The target is a DUF4411 family protein from the Terrabacteria group.

Target sequence: MEPRFLIDTNCVVTPYNDYYCPRYALSNPFWERMRQLVKSGEVGILTLVRDEIVRGAQEGDWLAEWVQSVADEVINPKQNSEIVDNYGEIMRYIANPINVFSRNAQQSWMRDGAADPWLVASTREYNAVIITFEKCVRRVPNQLAAGAKIPNIAHEYGVSCISLFDFMEKKNF

Starting binder: MEPETFRKIKRWIREFAQDYKEAYAPDGLTPEIIQNNIEDAKWIATFFHGALGGDDEAEKQELFDIIEEEQYK

Co-folded model of the target and the binder:
């Protein structure tokens, strides 16, 4: 079943650190509800997002164990040829000098393991929505962009974004 | 890497090299612009190659050859 939402890394990591720290029992409903939505296929976690989540984790890290609990539902976008084609289009767009992305923005999006281009590519294929805290950055003609943010690139490809908190309201967390 | 994936990357690199030429075509492609385009395109090609699991230097050189070919057409 194809997901209706794809979640970016910070919409898992930031709640873990700041909003719904698991040491507090009041956080449990958030993590269980999110796990259910991932297990049902409503929310997708890409392999690149899983890898970003666990990259900084210490042995026995609660968040790494939580992600492991949904390991069977994690989606590898590199095995879908339509998603790979979308990825190539996005990379070409970011690379094209007429679009005036900074080298830092290009490296951030293009580096091995970067989840963001795969999030846009996958969400386009699934006709889904990206769950992200990121906001569009204003681009000024003839100036290098400060950076490429997920909503900026997603808009170019007709992909919608929703904040984590609006998503939680939509799904009655 | 998988031959089908590498064929896709070669196609993207060719198209991308053409994008560089088109971006500068109205001003004319001076030798300096051509060399800058080659340098930038090669830097970007390493990311395309690595992102899809490429680690073969011969594959990377083939991408670089495509870039030079397109810039000097």
């Amino acid at each position: 079943m194809e997901p209706r939402f794809l979640i970016d890394t910070n919409c898992v990591v930031t709640p873990y650190n700041d909003y719904y720290c698991p040491r507090y029992a009041l956080s449990n409903p958030f993590w269980e509800r999110m796990r259910q939505l991932v297990k049902s296929g409503e929310v997708g976690i890409l392999t690149l997002v899983r890898d970003e989540i666990v990259r900084g984790a210490q042995e026995g890290d609660w968040l790494a164990e939580w992600v492991q609990s949904v390991a069977d539902e994690v989606i590898n976008p590199k095995q879908n040829s339509e998603i790979v084609d979308n990825y190539g289009e996005i990379m070409r767009y970011i690379a094209n000098p007429i679009n005036v992305f900074s080298r830092n923005a290009q490296q951030s999006w293009m580096r091995d393991g970067a989840a963001d281009p795969w999030l846009v590519a996958s969400t386009r294929e699934y006709n889904a929505v990206i769950i992200t805290f990121e906001k569009c950055v204003r681009r000024v003609p003839n100036q290098l962009a400060a950076g490429a943010k997920i909503p900026n690139i997603a808009h170019e490809y007709g992909v919608s974004c929703i904040s984590l908190f609006d998503f939680m309201e939509k799904k009655n967390f | 890497m998988e031959p089908e994936t590498f064929r896709k990357i070669k196609r993207w690199i060719r198209e991308f090299a053409q994008d560089y030429k088109e971006a500068y075509a109205p001003d004319g492609l001076t030798p300096e612009i051509i060399q800058n385009n080659i340098e930038d395109a090669k830097w970007i090609a390493t990311f395309f190659h690595g992102a899809l699991g490429g680690d073969d230097e011969a594959e990377k050189q083939e991408l670089f050859d495509i870039i030079e070919e397109e810039q000097y057409k």

All structures and binding changes here are computational predictions, not measurements.

With F16I, in the binder's first helix, the modelled interface improves greatly. Phe16 only grazes the target's Arg92, whereas Ile16 packs against both Arg92 and Ala95, so the compact, branched side chain probably fits this helical surface better. Elsewhere, binder Phe48 gains target Gly88, and binder Phe47 loses target Gln107. The swap is carried forward.

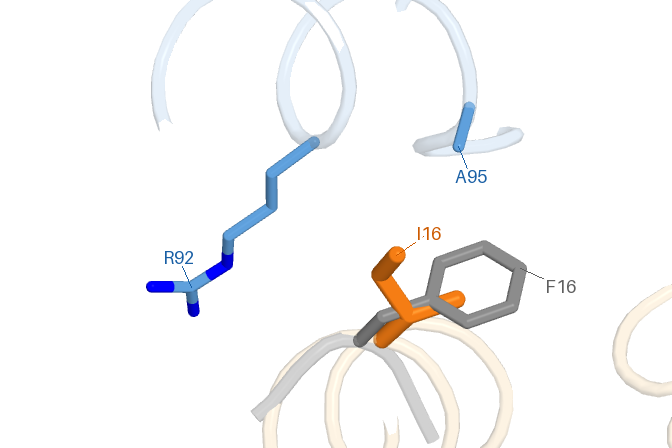
F16I beside target Arg92 and Ala95, with the old side chain in gray, the new one in orange and target residues in blue. Here and below, any dashes link polar atoms that lie close in one sampled model; a bond that most other predictions lack is treated as absent in the text.

A51D, in the second helix, is predicted to be neutral relative to the best design so far. Asp51 keeps the backbone hydrogen bond to target Lys78, adds a salt bridge to it and hydrogen-bonds to target Tyr87. Binder Trp43 and Ile44 lose some packing, however, which may offset the gains. Ala51 stays.

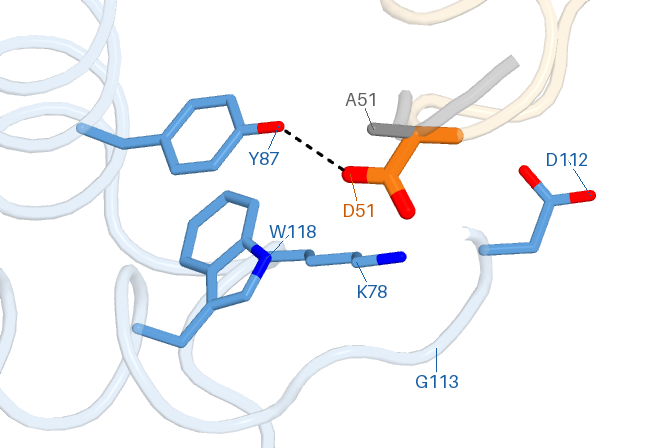
A51D with target Lys78, Tyr87, Asp112 and Trp118.

The I16K mutant ranks far worse and is dropped. It cannot be placed reliably on the target, so there are no new contacts to inspect. A plausible cause is that lysine brings a positive charge to where isoleucine lay against the target's positive Arg92.

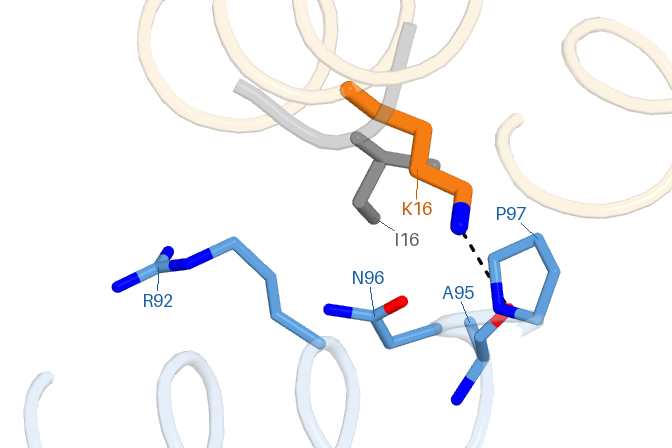
I16K with target Arg92, Ala95, Asn96 and Pro97.

For I16D, predicted affinity is much lower. Asp16 forms a salt bridge with target Arg92 but does not reach Ala95, and binder Asp19 loses its own bridge to that arginine. The new charge pair seems merely to replace an existing one, at the cost of nonpolar packing. Ile16 remains.

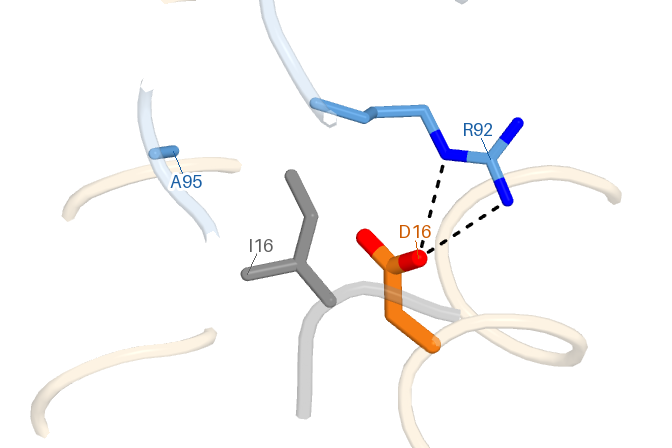
I16D next to target Arg92 and Ala95.

K8E+F48T, one swap in each helix, is predicted to be strongly deleterious and is not kept. Lys8 pairs with target Asp85, whereas Glu8 puts a like charge beside it. Phe48 covers target Gly88 and Met91, while the small, polar Thr48 hardly reaches Met91. Charge repulsion and lost packing could both contribute, and this mutant does not separate them.

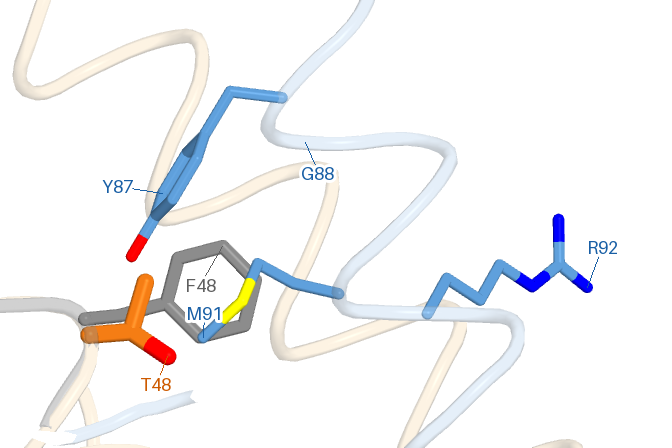
F48T with target Tyr87, Gly88, Met91 and Arg92.

The modelled interface deteriorates sharply with W12Y+I16L, both in the first helix. Tyr12 retains tryptophan's contact with target Gly88 but loses Val84, and Leu16 retains target Ala95 but loses Arg92. Both swaps are conservative, yet each covers less of the target helix, and new contacts elsewhere apparently do not compensate. Neither can be blamed alone, and both are discarded.

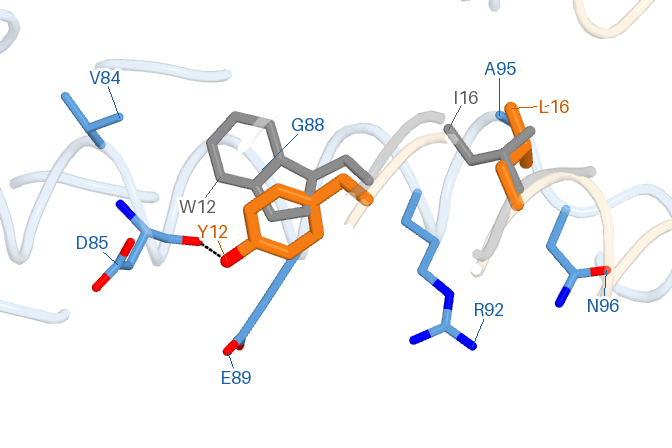
W12Y+I16L with target Val84, Gly88, Arg92 and Ala95.

F47G+L52V, in the second helix, ranks far worse than the best design so far. Phe47 lies against target Met110 and Arg111, but glycine only brushes Met110. Val52 still meets target Trp118 but lacks leucine's contact with Tyr87. The loss of hydrophobic surface is a likely cause, and both new residues also favor helices less. The pair is set aside.

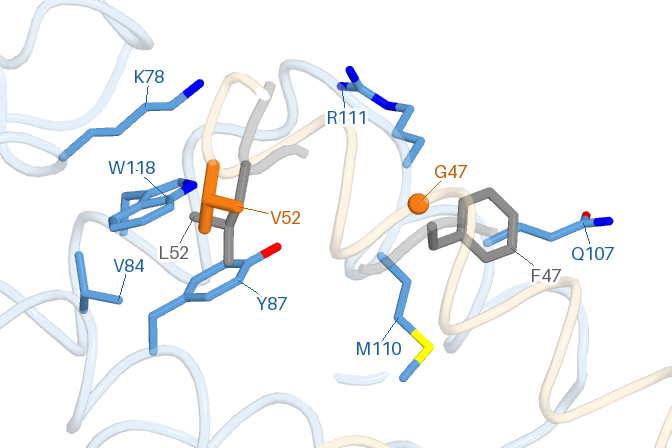
F47G+L52V with target Tyr87, Met110, Arg111 and Trp118.

F47L+F48I is predicted to be beneficial. Leu47 keeps target Met110 while giving up Arg111, and Ile48 keeps target Met91 while giving up Gly88. In the first helix, binder Lys8 gains a hydrogen bond to target Ser81, and binder Trp12 reaches target Tyr87. Aliphatic side chains may let the helices settle better against the methionines, though the credit cannot be divided between the swaps. Both join F16I in the best design so far.

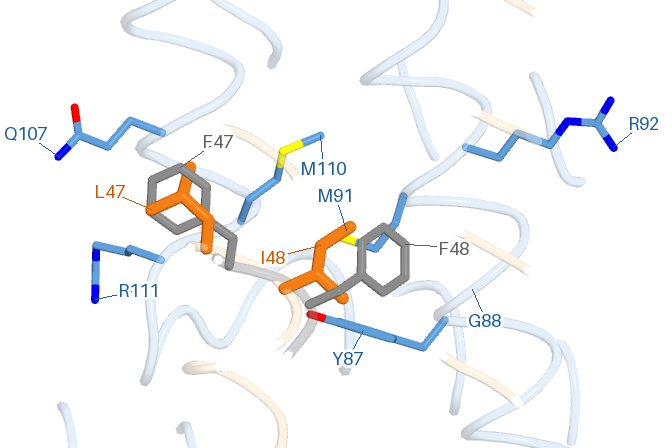
F47L+F48I with target Gly88, Met91, Met110 and Arg111.

With L47S+A51L, predicted affinity is far lower. Ser47 makes no lasting contact where Leu47 touched target Met110. Leu51 reaches target Met110 and Asp112, but the backbone hydrogen bond from position 51 to target Lys78 is gone. The stripped packing at 47, the added bulk at 51 or both may be responsible, and neither swap is kept.

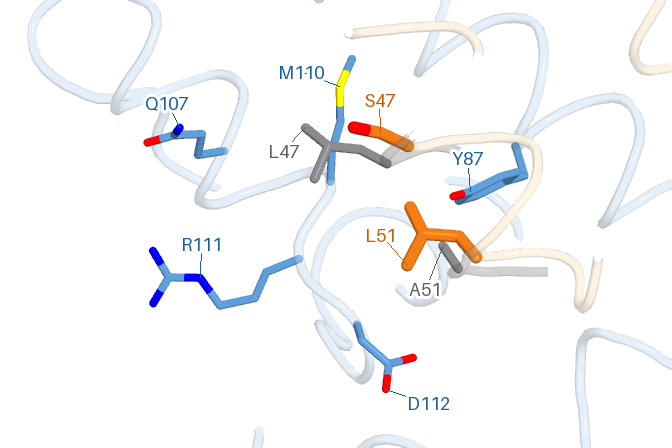
L47S+A51L with target Tyr87, Met110 and Asp112.

I16Q+A23V, in the first helix, leaves the ranking about where it is and is not adopted. Like isoleucine, Gln16 rests against target Arg92 and Ala95, while Val23 adds target Ile98 to alanine's contact with Pro97. This suggests that position 16 can accept an uncharged polar side chain that preserves the packing, although a gain from Val23 could be hiding a cost.

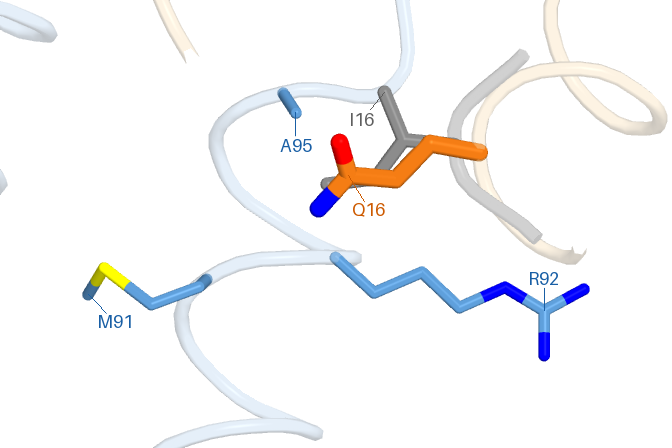
I16Q beside target Met91, Arg92 and Ala95.

Y24Q is predicted to be harmless. Tyr24, in the first helix, leans on target Pro97, and Gln24 finds no stable partner. The ring contact appears dispensable, perhaps because binder Tyr20 and Ala23 touch the same proline. With nothing gained, Tyr24 stays.

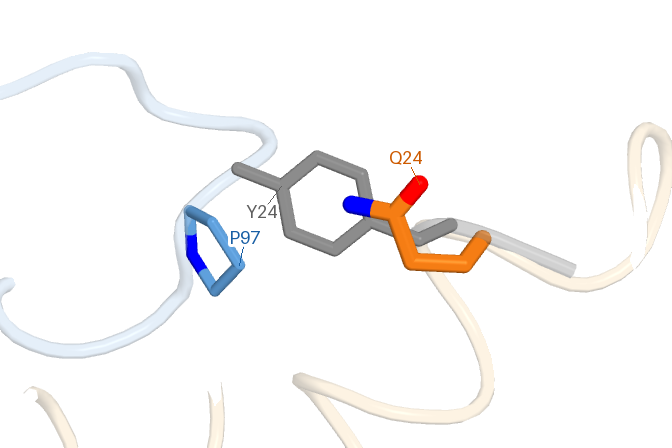
Y24Q near target Pro97.

The first-helix charge reversal E15R ranks about level with the best design so far. Glu15 forms a salt bridge with target Arg92. Arg15 still packs there, now against a like charge, and bridges to target Glu89 instead. Having target charges of both signs within reach may explain the tolerance. Glu15 is retained.

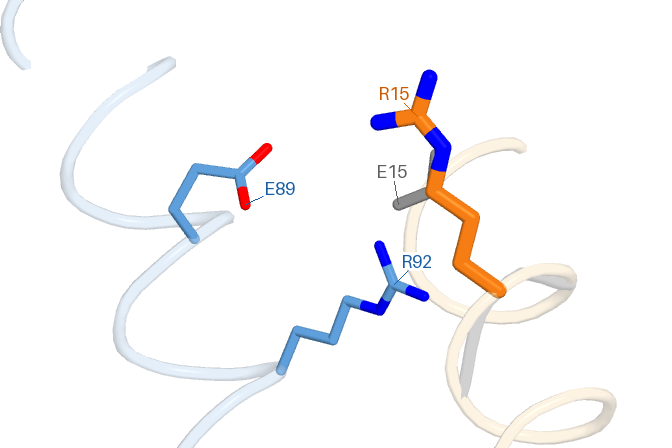
E15R with target Glu89 and Arg92.

Predicted affinity is little changed by W43Q, in the second helix. Trp43 spreads over target Arg103, Gln106 and Gln107, whereas Gln43 hydrogen-bonds to Arg103, and binder Leu47 picks up Gln107. On this polar patch, those contacts seem to serve about as well as the large ring. The swap is not carried forward.

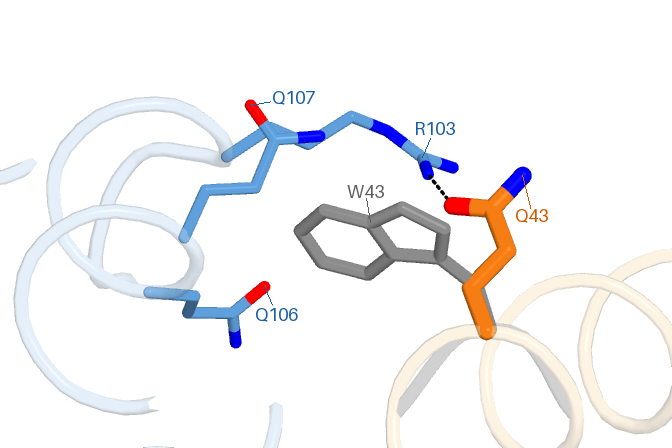
W43Q with target Arg103, Gln106 and Gln107.

E15D+D19H, in the first helix, is predicted to be neutral. The shorter Asp15 preserves the packing and salt bridge with target Arg92. His19 keeps target Asn96 but loses Asp19's packing and bridge to Arg92, which binder Trp12 now touches. One acidic partner may be enough for this arginine. The best design so far is unchanged.

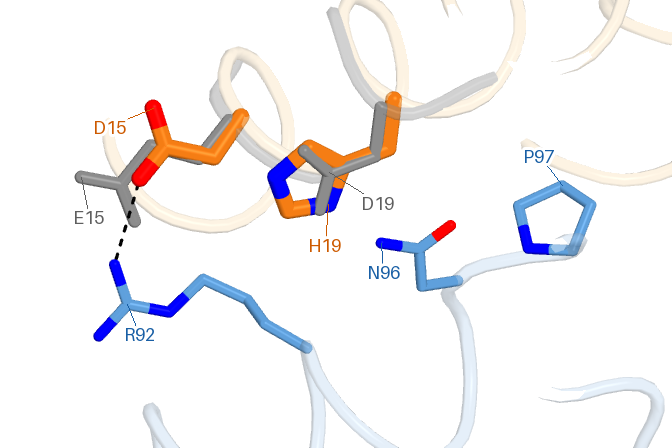
E15D+D19H with target Arg92, Asn96 and Pro97.

With D40T, in the second helix, the modelled interface holds roughly steady. Asp40's salt bridge to target Arg103 gives way to a glancing contact, while binder Tyr20 gains a hydrogen bond to the backbone of target Ala95. The bridge may be worth little, or the new bond may make up for it. Asp40 stays.

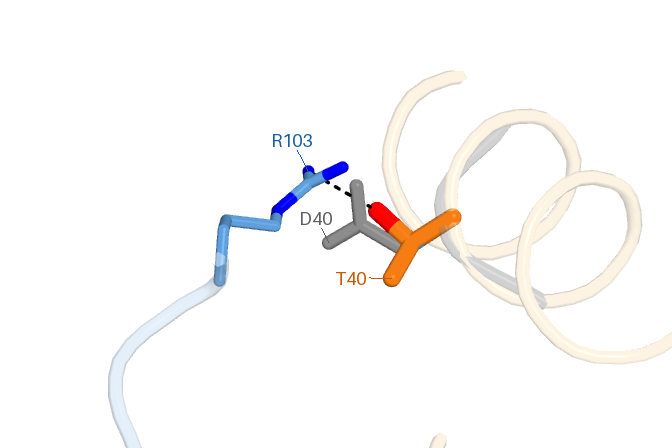
D40T next to target Arg103.

The A23M+W43E mutant ranks about the same and is not taken up. Met23 extends from target Pro97 to Ile98, as binder Tyr24 loses that proline. Glu43 gives up tryptophan's broad coverage but still lies against target Arg103, adding a salt bridge to it and a hydrogen bond to Gln107. The gains and losses appear to balance.

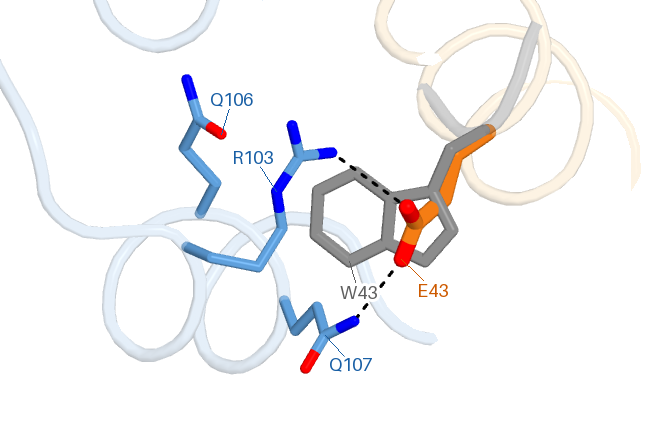
W43E with target Arg103, Gln106 and Gln107.

The best design overall is F16I+F47L+F48I, which ranks far better than the start and has a confidently predicted interface.

Final binder: MEPETFRKIKRWIREIAQDYKEAYAPDGLTPEIIQNNIEDAKWIATLIHGALGGDDEAEKQELFDIIEEEQYK

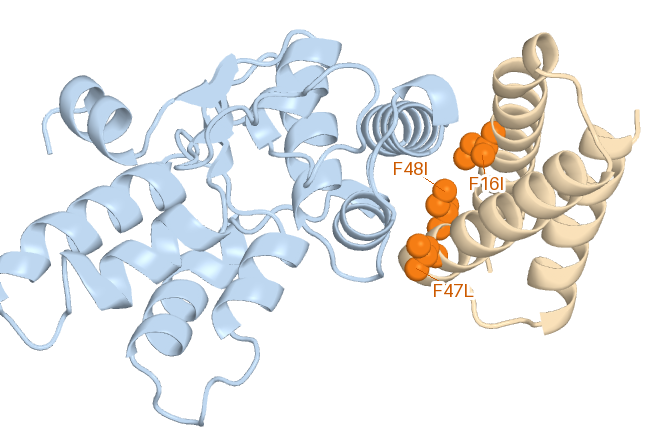
The final complex, with the target in pale blue, the binder in pale orange and the side chains changed by F16I+F47L+F48I as orange spheres.

Against this target, the predictions favor a binder with medium-sized aliphatic side chains at the heart of the interface: Ile16 on target Arg92 and Ala95, Leu47 on target Met110, and Ile48 on target Met91. Glutamine is also tolerated at 16, at least alongside Val23. The favored design retains binder Lys8 opposite target Asp85, Trp12 across target Val84, Tyr87 and Gly88, and Leu52 on target Tyr87 and Trp118. It also keeps a small residue at 51 whose backbone bonds to target Lys78. Apart from position 16, the case for these choices rests largely on paired swaps.

Binder positions 15, 19, 23, 24, 40 and 43 accept the substitutions tried with little predicted effect, and no mutant with a new salt bridge ranks better. The predictions argue against either charge or a phenylalanine ring at 16. They also disfavor combinations that put an acid at 8, shrink 47 or 48 to a small or polar residue, or thin out the packing at 12, 16 and 52.